# Exploring a nanobody's interface with a DUF1828 protein

The target is a DUF1828 domain-containing protein from Ligilactobacillus.

Target sequence: MIYEREGDEIITGASDVLWDNITFVVIDDKMLSDDGYTYVNAGLNGVEERWNEETISEIVLKYGCKLHDRKIAHKIFGDNIEGATMAMIQAVTAVETYLYFMNATEGDK

Starting nanobody, numbered sequentially rather than by an antibody scheme: QLQLVESGGGLVQAGGSMRLSCAASRNIIDFGMGWHRQAPGKQRELVAKIYKSRTFYADSVKGRFTISRDNTKNTVYLQMNSLKVEDTAVYYCAAFDLEGSAGYWGQGTQVTVSS

Modelled complex:
């Protein structure tokens, strides 16, 4: 089991860049969202200037997720919360890799 | 424009407790709020943060420090228990909102833990 559900929260076993459990909110039993946590966390950690809306949107789309108003979201198909959760973990992890681990090779562009 | 003013710092003996406050100049309900600290000669580090119902603590303070907020008073708190000499630092309040592009920082409050 890759997650626990407590009310409208999905608590995953995956860790973000701060070693905190990645958590999502369930919206209307139809969507999972990070509720803006990825962006706000980036701001509190001083990497918000790397947040490029077009780039972040392209990253999350690779995993079937969408970016709206700095929130990352994925549809829940039927009762497949596990599938949506896996997609969201992958998207959040990819976004954090981009934000925190970009290095000198990106400066060549 | 958000202004943050920290208070509550000072001198405390090891093993003691202290509560820091961060007064905001306006509503902070949609902000992620954090406490950072910087000891002499060291880099500033995130100590605790709160966003909506989620809190985070650095391993060095987990179990000893508690972040909380009172949105009706536009204030964030850091309760520090079981203080150690290595907790000596300037503590800064920080805020970042989902709608904005910039972070806000207070001027800091000194916490000195003596043996």
């Amino acid at each position: 089991m890759i997650y626990e559900r407590e009310g409208d929260e999905i608590i995953t076993g995956a860790s973000d860049v701060l070693w905190d459990n990645i958590t999502f909110v369930v919206i209307d039993d139809k969507m999972l969202s990070d509720d803006g946590y990825t962006y706000v966390n980036a701001g509190l950690n001083g990497v918000e200037e790397r947040w490029n809306e077009e780039t972040i949107s392209e990253i999350v789309l690779k995993y079937g997720c969408k970016l709206h108003d700095r929130k990352i979201a994925h549809k829940i198909f039927g009762d497949n919360i596990e599938g949506a959760t896996m997609a969201m973990i992958q998207a959040v992890t990819a976004v954090e890799t981009y934000l925190y681990f970009m290095n000198a090779t990106e400066g060549d562009k | 424009q958000l202004q943050l003013v920290e208070s509550g710092g000072g001198l405390v003996q090891a093993g003691g407790s202290m509560r820091l406050s961060c007064a905001a100049s306006r509503n902070i309900i949609d902000f992620g709020m954090g406490w950072h600290r910087q000891a002499p000669g060291k880099q500033r580090e995130l100590v605790a943060k709160i966003y909506k119902s989620r809190t985070f603590y650095a391993d060095s303070v987990k179990g000893r420090f508690t972040i909380s907020r009172d949105n009706t008073k536009n204030t964030v708190y850091l309760q520090m228990n079981s203080l150690k000499v290595e907790d000596t630092a300037v503590y800064y309040c920080a805020a970042f909102d989902l709608e904005g592009s910039a972070g806000y920082w207070g001027q800091g409050t000194q916490v000195t833990v003596s043996s």

All structures and binding outcomes here are computed predictions, and none has been measured in an experiment.

## 1. M33->I and S101->G

The binder's M33, in CDR1, grazes target L44, while S101, in CDR3, brushes target Y39, E48 and R70. What happens with a branched isoleucine at 33 and no side chain at 101?

Prediction: Computed affinity rises, and this variant becomes the baseline. I33 still grazes L44, G101 lightly touches Y39 and R70, and binder G100 loses its backbone hydrogen bond to Y39. These contacts do not explain the gain.

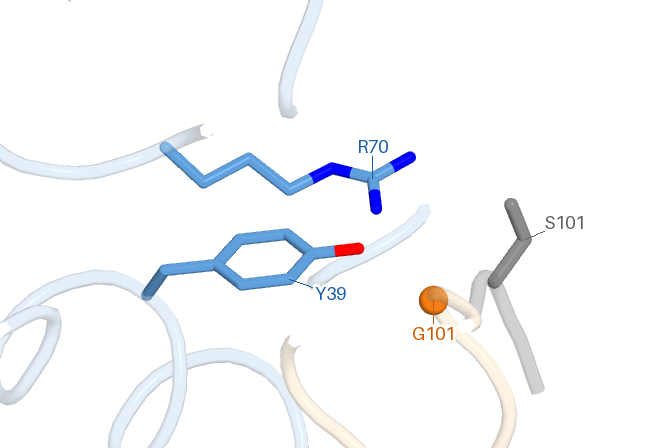
S101->G beside target Y39 and R70, with the old side chain in gray, the new residue in orange and the target in blue. Here and below, any dashes link polar atoms that lie close in one sampled model; only those that persist from model to model count as bonds in the text.

## 2. E99->D and G101->W

In CDR3, the backbone of E99 hydrogen-bonds to target R70, and G101 skims target Y39 and R70. How does the loop respond to a shorter acid and a bulky tryptophan?

Prediction: Modelled affinity falls sharply, so the baseline stands. W101 rests against R70 and binder G100 regains its bond to Y39, but D99 loses the bond to R70. The shorter acid, the added bulk or both may disturb the loop's backbone.

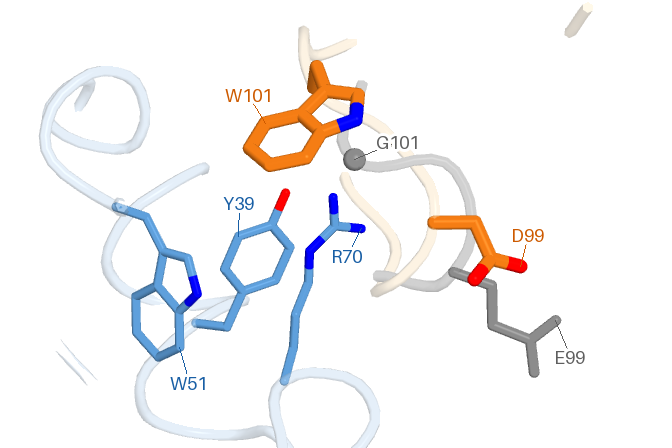
G101->W and E99->D with the target's Y39, W51 and R70.

## 3. A94->Y and F96->E

Also in CDR3, A94 just reaches target L44, while F96 covers a helical patch formed by target Y39, V40, G43, L44 and E48. What if 94 gains a ring and 96 trades its ring for an acid?

Prediction: There is a large fall in predicted affinity, and neither change is kept. Y94 lies against L44, but E96 retains only the packing with G43 and brings negative charge close to E48. Lost nonpolar contact and repulsion are likely causes, though Y94 may contribute.

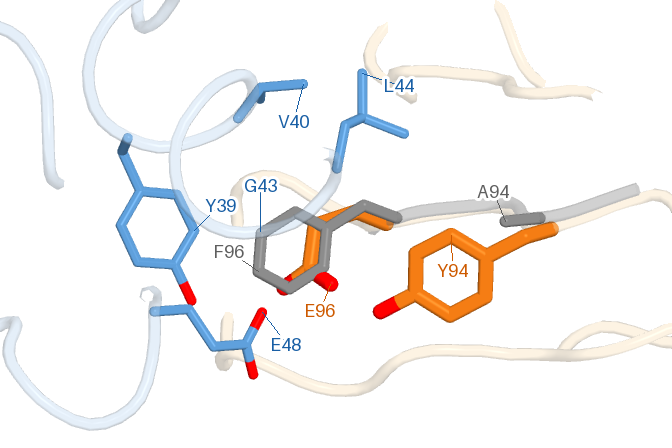
F96->E and A94->Y near target Y39, V40, G43, L44 and E48.

## 4. G32->W

G32, in CDR1, makes only glancing contact with target V40 and L44. What does the largest side chain do here?

Prediction: Expected affinity falls steeply, leaving the baseline in place. W32 contacts target D35, Y37 and V40 and hydrogen-bonds to the D35 backbone. However, the binder shifts: its K49 loses hydrogen bonds to target Y37 and N41, and its framework H36 loses its bond to the L44 backbone. Tryptophan probably needs more room than the original pose allows.

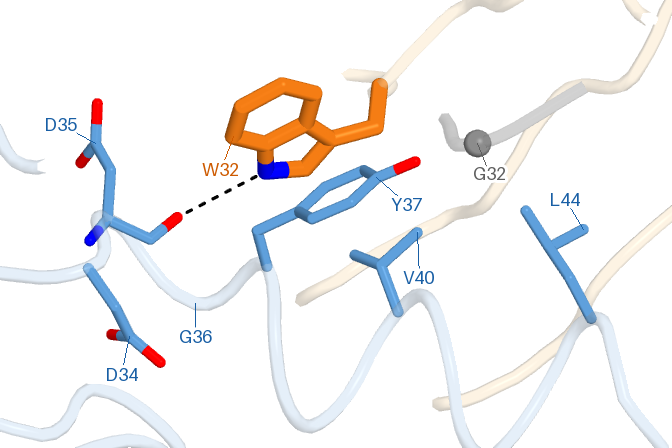
G32->W among target D34, D35, G36, Y37, V40 and L44.

## 5. R54->H and L98->M

R54, in CDR2, forms a salt bridge with target D20, hydrogen-bonds to the N21 backbone and lies against T23 and Y37. L98, in CDR3, contacts target G36, Y39 and V40, with a backbone bond to R70. What follows from histidine and methionine in their places?

Prediction: Computed affinity is about the same, and the baseline is retained. H54 keeps only the Y37 contact, while M98 preserves leucine's contacts and adds packing against target R70 and K71. A loss and a gain may cancel, or both changes may matter little.

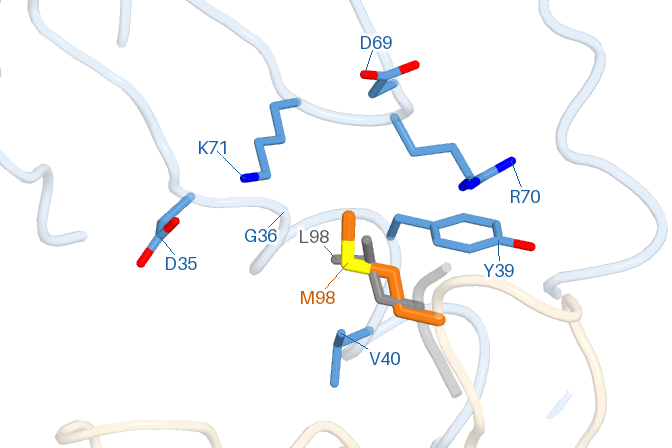
L98->M with target G36, Y39, V40, R70 and K71.

## 6. Y51->M and F96->I

Y51, in CDR2, sits against target Y37 and V40 and hydrogen-bonds to the D35 backbone. Binder F96 spans the target's helical patch from Y39 to E48. Can nonaromatic, hydrophobic side chains do these jobs?

Prediction: Modelled affinity falls far below the baseline, and both rings stay. M51 contacts target G36, Y37 and V40 without the D35 bond, and I96 no longer reaches E48. Hydrophobicity alone seems insufficient at one or both positions.

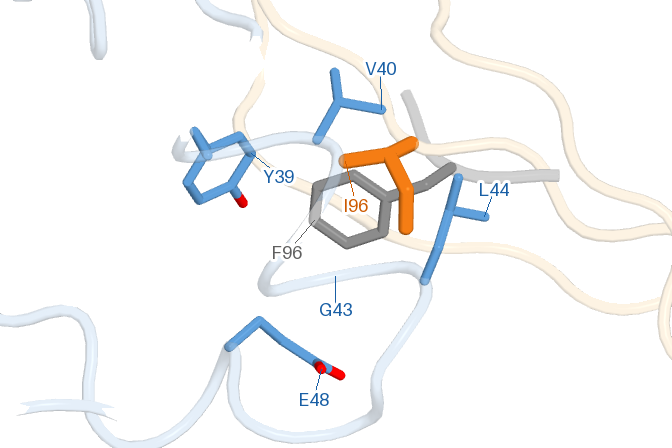
F96->I facing target Y39, V40, G43, L44 and E48.

## 7. L98->Y

Binder L98 nestles against target G36, Y39 and V40, and its backbone bonds to R70. What difference does a ring carrying a hydroxyl make?

Prediction: Expected affinity rises, and Y98 joins the baseline. Tyrosine keeps those contacts, leans on R70, and adds hydrogen bonds to target Y39, K71 and the D69 backbone. Binder E99 exchanges its backbone bond to R70 for a salt bridge, while binder Y51 loses its bond to target D35. Tyrosine plausibly suits this site because it can cover the nonpolar surface and also bond to the polar edge.

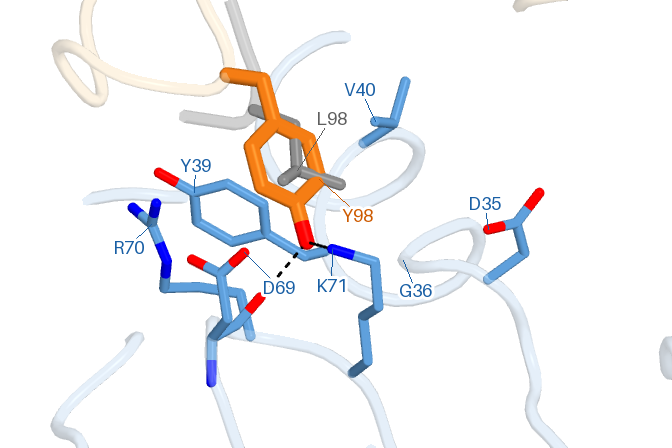
L98->Y amid target G36, Y39, V40, D69, R70 and K71.

## 8. Y51->W and A94->R

Binder Y51 now rests on target Y37 and V40, and binder A94 hardly touches target L44. What comes of enlarging the ring and introducing a long, positive side chain?

Prediction: The pair brings a rise in predicted affinity and is carried forward. W51 keeps the packing and restores the hydrogen bond to the target's D35 backbone. R94 lies along L44, bonds to the target's G43 backbone and forms a salt bridge with E48. These gains apparently outweigh losses such as the bond from binder Y98 to target K71, but neither change can be credited alone.

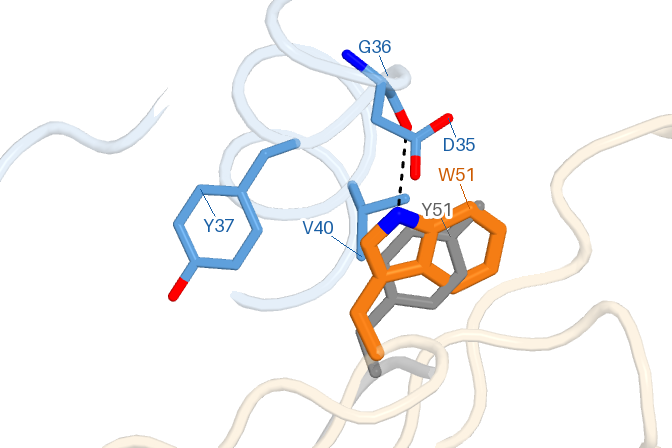
Y51->W next to target D35, G36, Y37 and V40.

## 9. G32->L and I33->V

In CDR1, G32 faintly contacts target V40 and L44, and I33 grazes L44. How does the binder fare with more bulk at 32 and less at 33?

Prediction: Computed affinity falls heavily, and the variant is set aside. L32 settles against V40 and L44, but V33 has no steady target contact. Binder H36 loses its bond to the L44 backbone, and binder Y98 loses its packing with target G36. The new CDR1 shape may unsettle other parts of the interface.

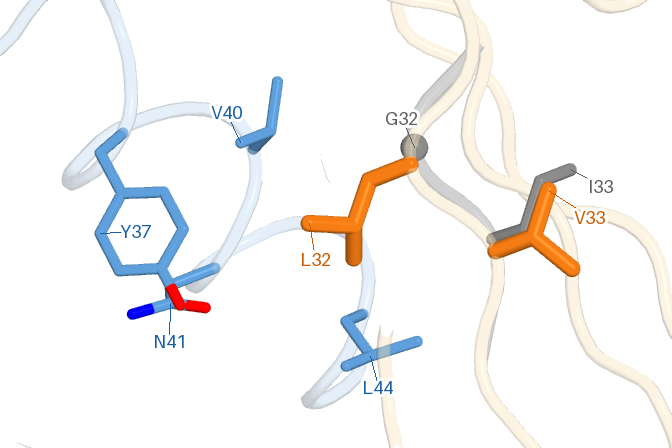
G32->L and I33->V with target Y37, V40, N41 and L44.

## 10. F31->V and G32->L

F31, in CDR1, has no lasting target contact, and G32 only skims target V40 and L44. What if leucine at 32 comes with a smaller residue at 31?

Prediction: Modelled affinity falls, and the baseline holds. V31 makes no steady contact, while L32 again meets V40 and L44. The bond from binder H36 to L44 disappears again, and binder L46 and F56 lose their packing with target L18. Leucine's new contacts may not repay those losses in this setting.

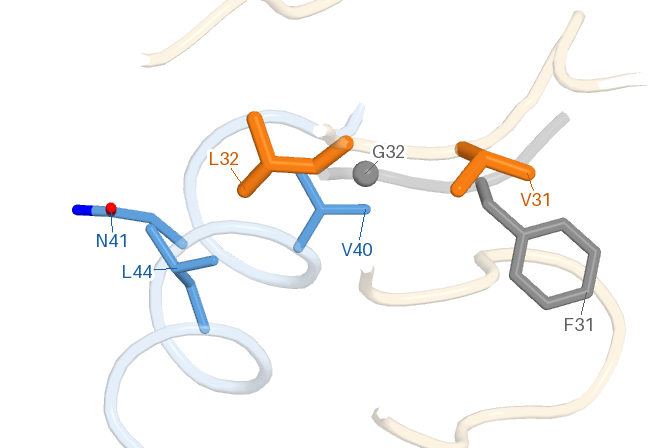
G32->L and F31->V with target V40, N41 and L44.

## 11. F31->V, G32->L and R54->V

Binder F31 and G32 have little or no contact with the target, whereas binder R54 bonds to target D20 and N21 and touches T23 and Y37. What happens when the same CDR1 pair is joined by a small, nonpolar valine at 54?

Prediction: Expected affinity rises, and all three changes enter the baseline. V54 contacts only T23, but binder K49 now forms a salt bridge with D20. L32 reaches target Y37 and N41 as well as V40 and L44, binder S53 bonds to target E9, and binder F56 meets Y37.

Only R54->V separates this variant from the previous one, so it makes the difference in this background. Removing arginine may free D20 for K49 and let neighboring residues fit more closely.

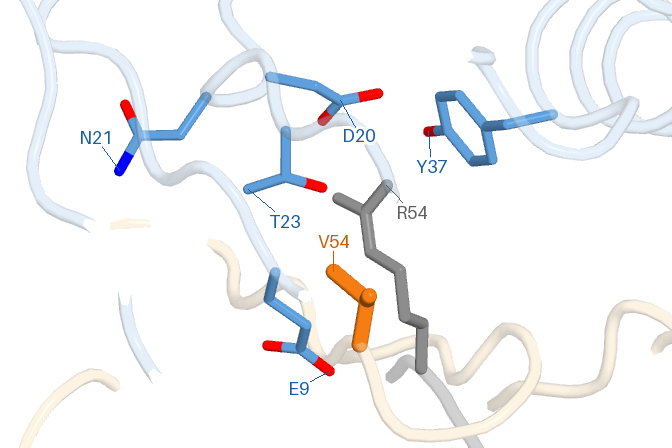
R54->V near target E9, D20, N21, T23 and Y37.

## 12. K49->S

K49, in CDR2, pairs with target D20 and hydrogen-bonds to Y37 and N41. Can a short, neutral serine serve here?

Prediction: A steep fall in computed affinity keeps lysine in the baseline. S49 touches target L44 but makes none of those polar interactions. Binder L32 also loses Y37 and N41, and binder W51 loses its bond to target D35. Lysine's reach and charge probably help position this whole region.

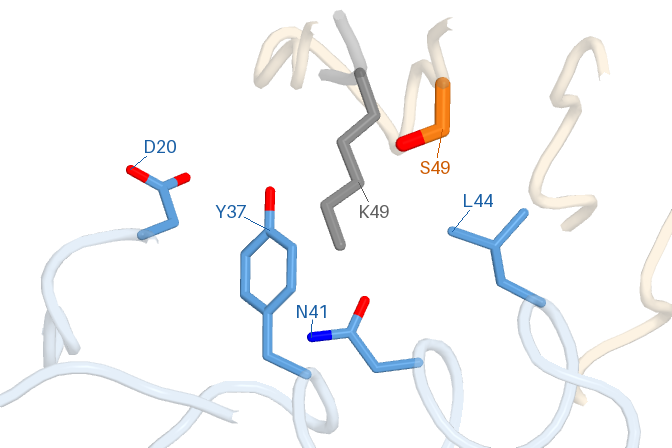
K49->S with target D20, Y37, N41 and L44.

## 13. W51->Y and F56->Y

In CDR2, W51 lies on target Y37 and V40 and bonds to the D35 backbone, while F56 contacts target D20 and Y37. Does it matter if both rings become tyrosine?

Prediction: Modelled affinity falls markedly, so neither change survives. Y51 keeps the packing but lacks the D35 bond. Y56 leaves Y37, contacts target L18 and bonds to its backbone, and binder L32 also loses Y37. A looser fit around D35 and Y37 is a plausible cause.

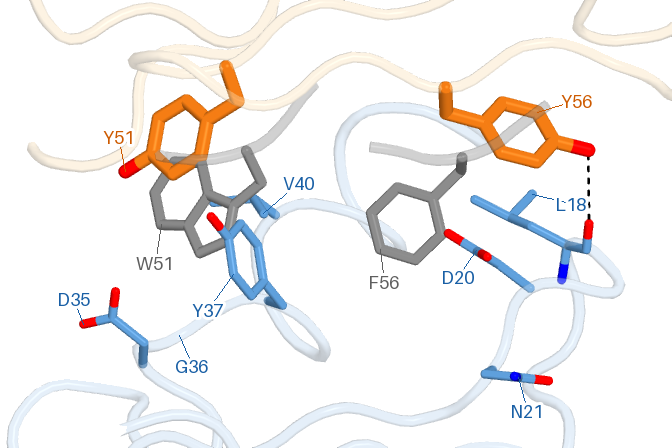
W51->Y and F56->Y among target L18, D20, D35, Y37 and V40.

## 14. F96->L

The ring of binder F96 covers target Y39, V40, G43, L44 and E48. How does leucine, smaller but still nonpolar, compare?

Prediction: Expected affinity falls a long way, and F96 stays. The variant cannot be placed on the target with confidence, so its contacts offer no explanation. Since the variants carrying glutamate or isoleucine here also fare poorly, this patch probably favors a broad aromatic face.

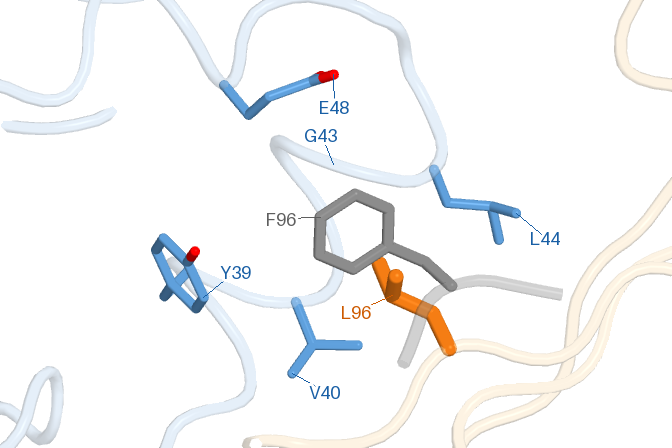
F96->L with target Y39, V40, G43, L44 and E48.

## 15. F56->Y and Y98->R

Binder F56 rests against target D20 and Y37. Binder Y98 contacts target Y39, V40, R70 and K71, with hydrogen bonds to D69 and R70. What do a hydroxyl at 56 and a positive charge at 98 bring?

Prediction: The result is a large fall in predicted affinity, and the baseline is unchanged. Y56 only brushes D20. R98 gains a salt bridge and a hydrogen bond with target D35, but gives up Y39, V40 and D69 and sits near the positive K71. Lost packing and repulsion may outweigh the new bonds, although F56->Y could share the blame.

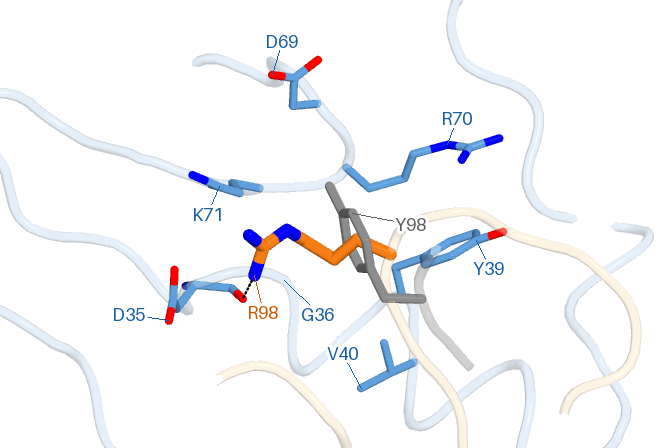
Y98->R beside target D35, G36, Y39, V40, D69, R70 and K71.

## 16. W51->Y and R94->A

Binder W51 bonds to the target's D35 backbone and covers Y37 and V40. Binder R94 now lies against target L44 and bonds to its backbone. What happens when both return to their starting residues?

Prediction: Computed affinity falls, so W51 and R94 remain. Y51 keeps the packing without the D35 bond, and A94 scarcely reaches L44. This agrees with variant 8 and suggests that the pair's bonds to the target backbone are useful, without separating their contributions.

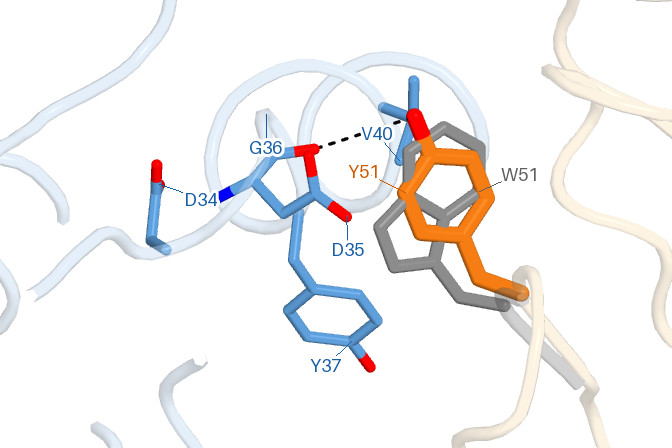
W51->Y alongside target D34, D35, G36, Y37 and V40.

## 17. V54->T and Y98->N

Binder V54 touches target T23, while binder Y98 spreads over target Y39, V40, R70 and K71 and bonds to D69 and R70. How do small polar side chains perform at these positions?

Prediction: Modelled affinity falls sharply, and both changes are dropped. T54 only grazes target N21 and T23. N98 keeps the hydrogen bonds but loses the packing with Y39, V40 and K71. Those bonds probably cannot replace the ring's surface, though T54 may also carry a cost.

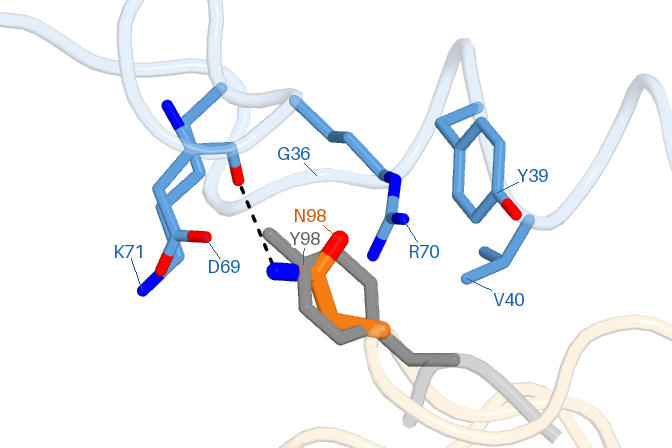
Y98->N with target G36, Y39, V40, D69, R70 and K71.

## What this target wants from a binder

The best design is variant 11, which carries F31->V, G32->L, M33->I, Y51->W, R54->V, A94->R, L98->Y and S101->G. Its predicted affinity is far above that of the starting nanobody, and its interface is modelled with confidence.

Final sequence: QLQLVESGGGLVQAGGSMRLSCAASRNIIDVLIGWHRQAPGKQRELVAKIWKSVTFYADSVKGRFTISRDNTKNTVYLQMNSLKVEDTAVYYCRAFDYEGGAGYWGQGTQVTVSS

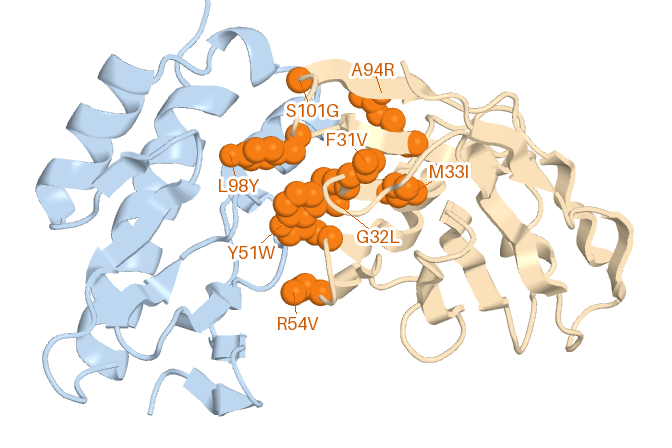
The whole final complex, with the target in pale blue, the binder in pale orange and side chains that differ from the start as orange spheres.

The predictions favor aromatic side chains around the target's helical surface at Y37, Y39, V40 and L44. On the binder, that means phenylalanine at 96, tyrosine at 98 reaching toward target D69, R70 and K71, and tryptophan at 51 bonding to the target's D35 backbone. They also favor long, positive side chains in particular places: lysine at 49 for target D20, Y37 and N41, and arginine at 94, tested together with binder W51, beside target L44.

Other preferences depend on context. Binder L32 is favored in company with V31 and a small V54, while F56 supplies further contact with target Y37. Binder I33 and G101 are favored as a pair, for reasons the contacts leave open.

The predictions argue against removing the rings at binder positions 96 and 98, shortening K49 to serine, or putting tryptophan at 32. Variants that bring like charges near target E48 or K71 also fare poorly, though each carries another change. Against this target, a new contact has to be weighed against the packing and hydrogen bonds it displaces.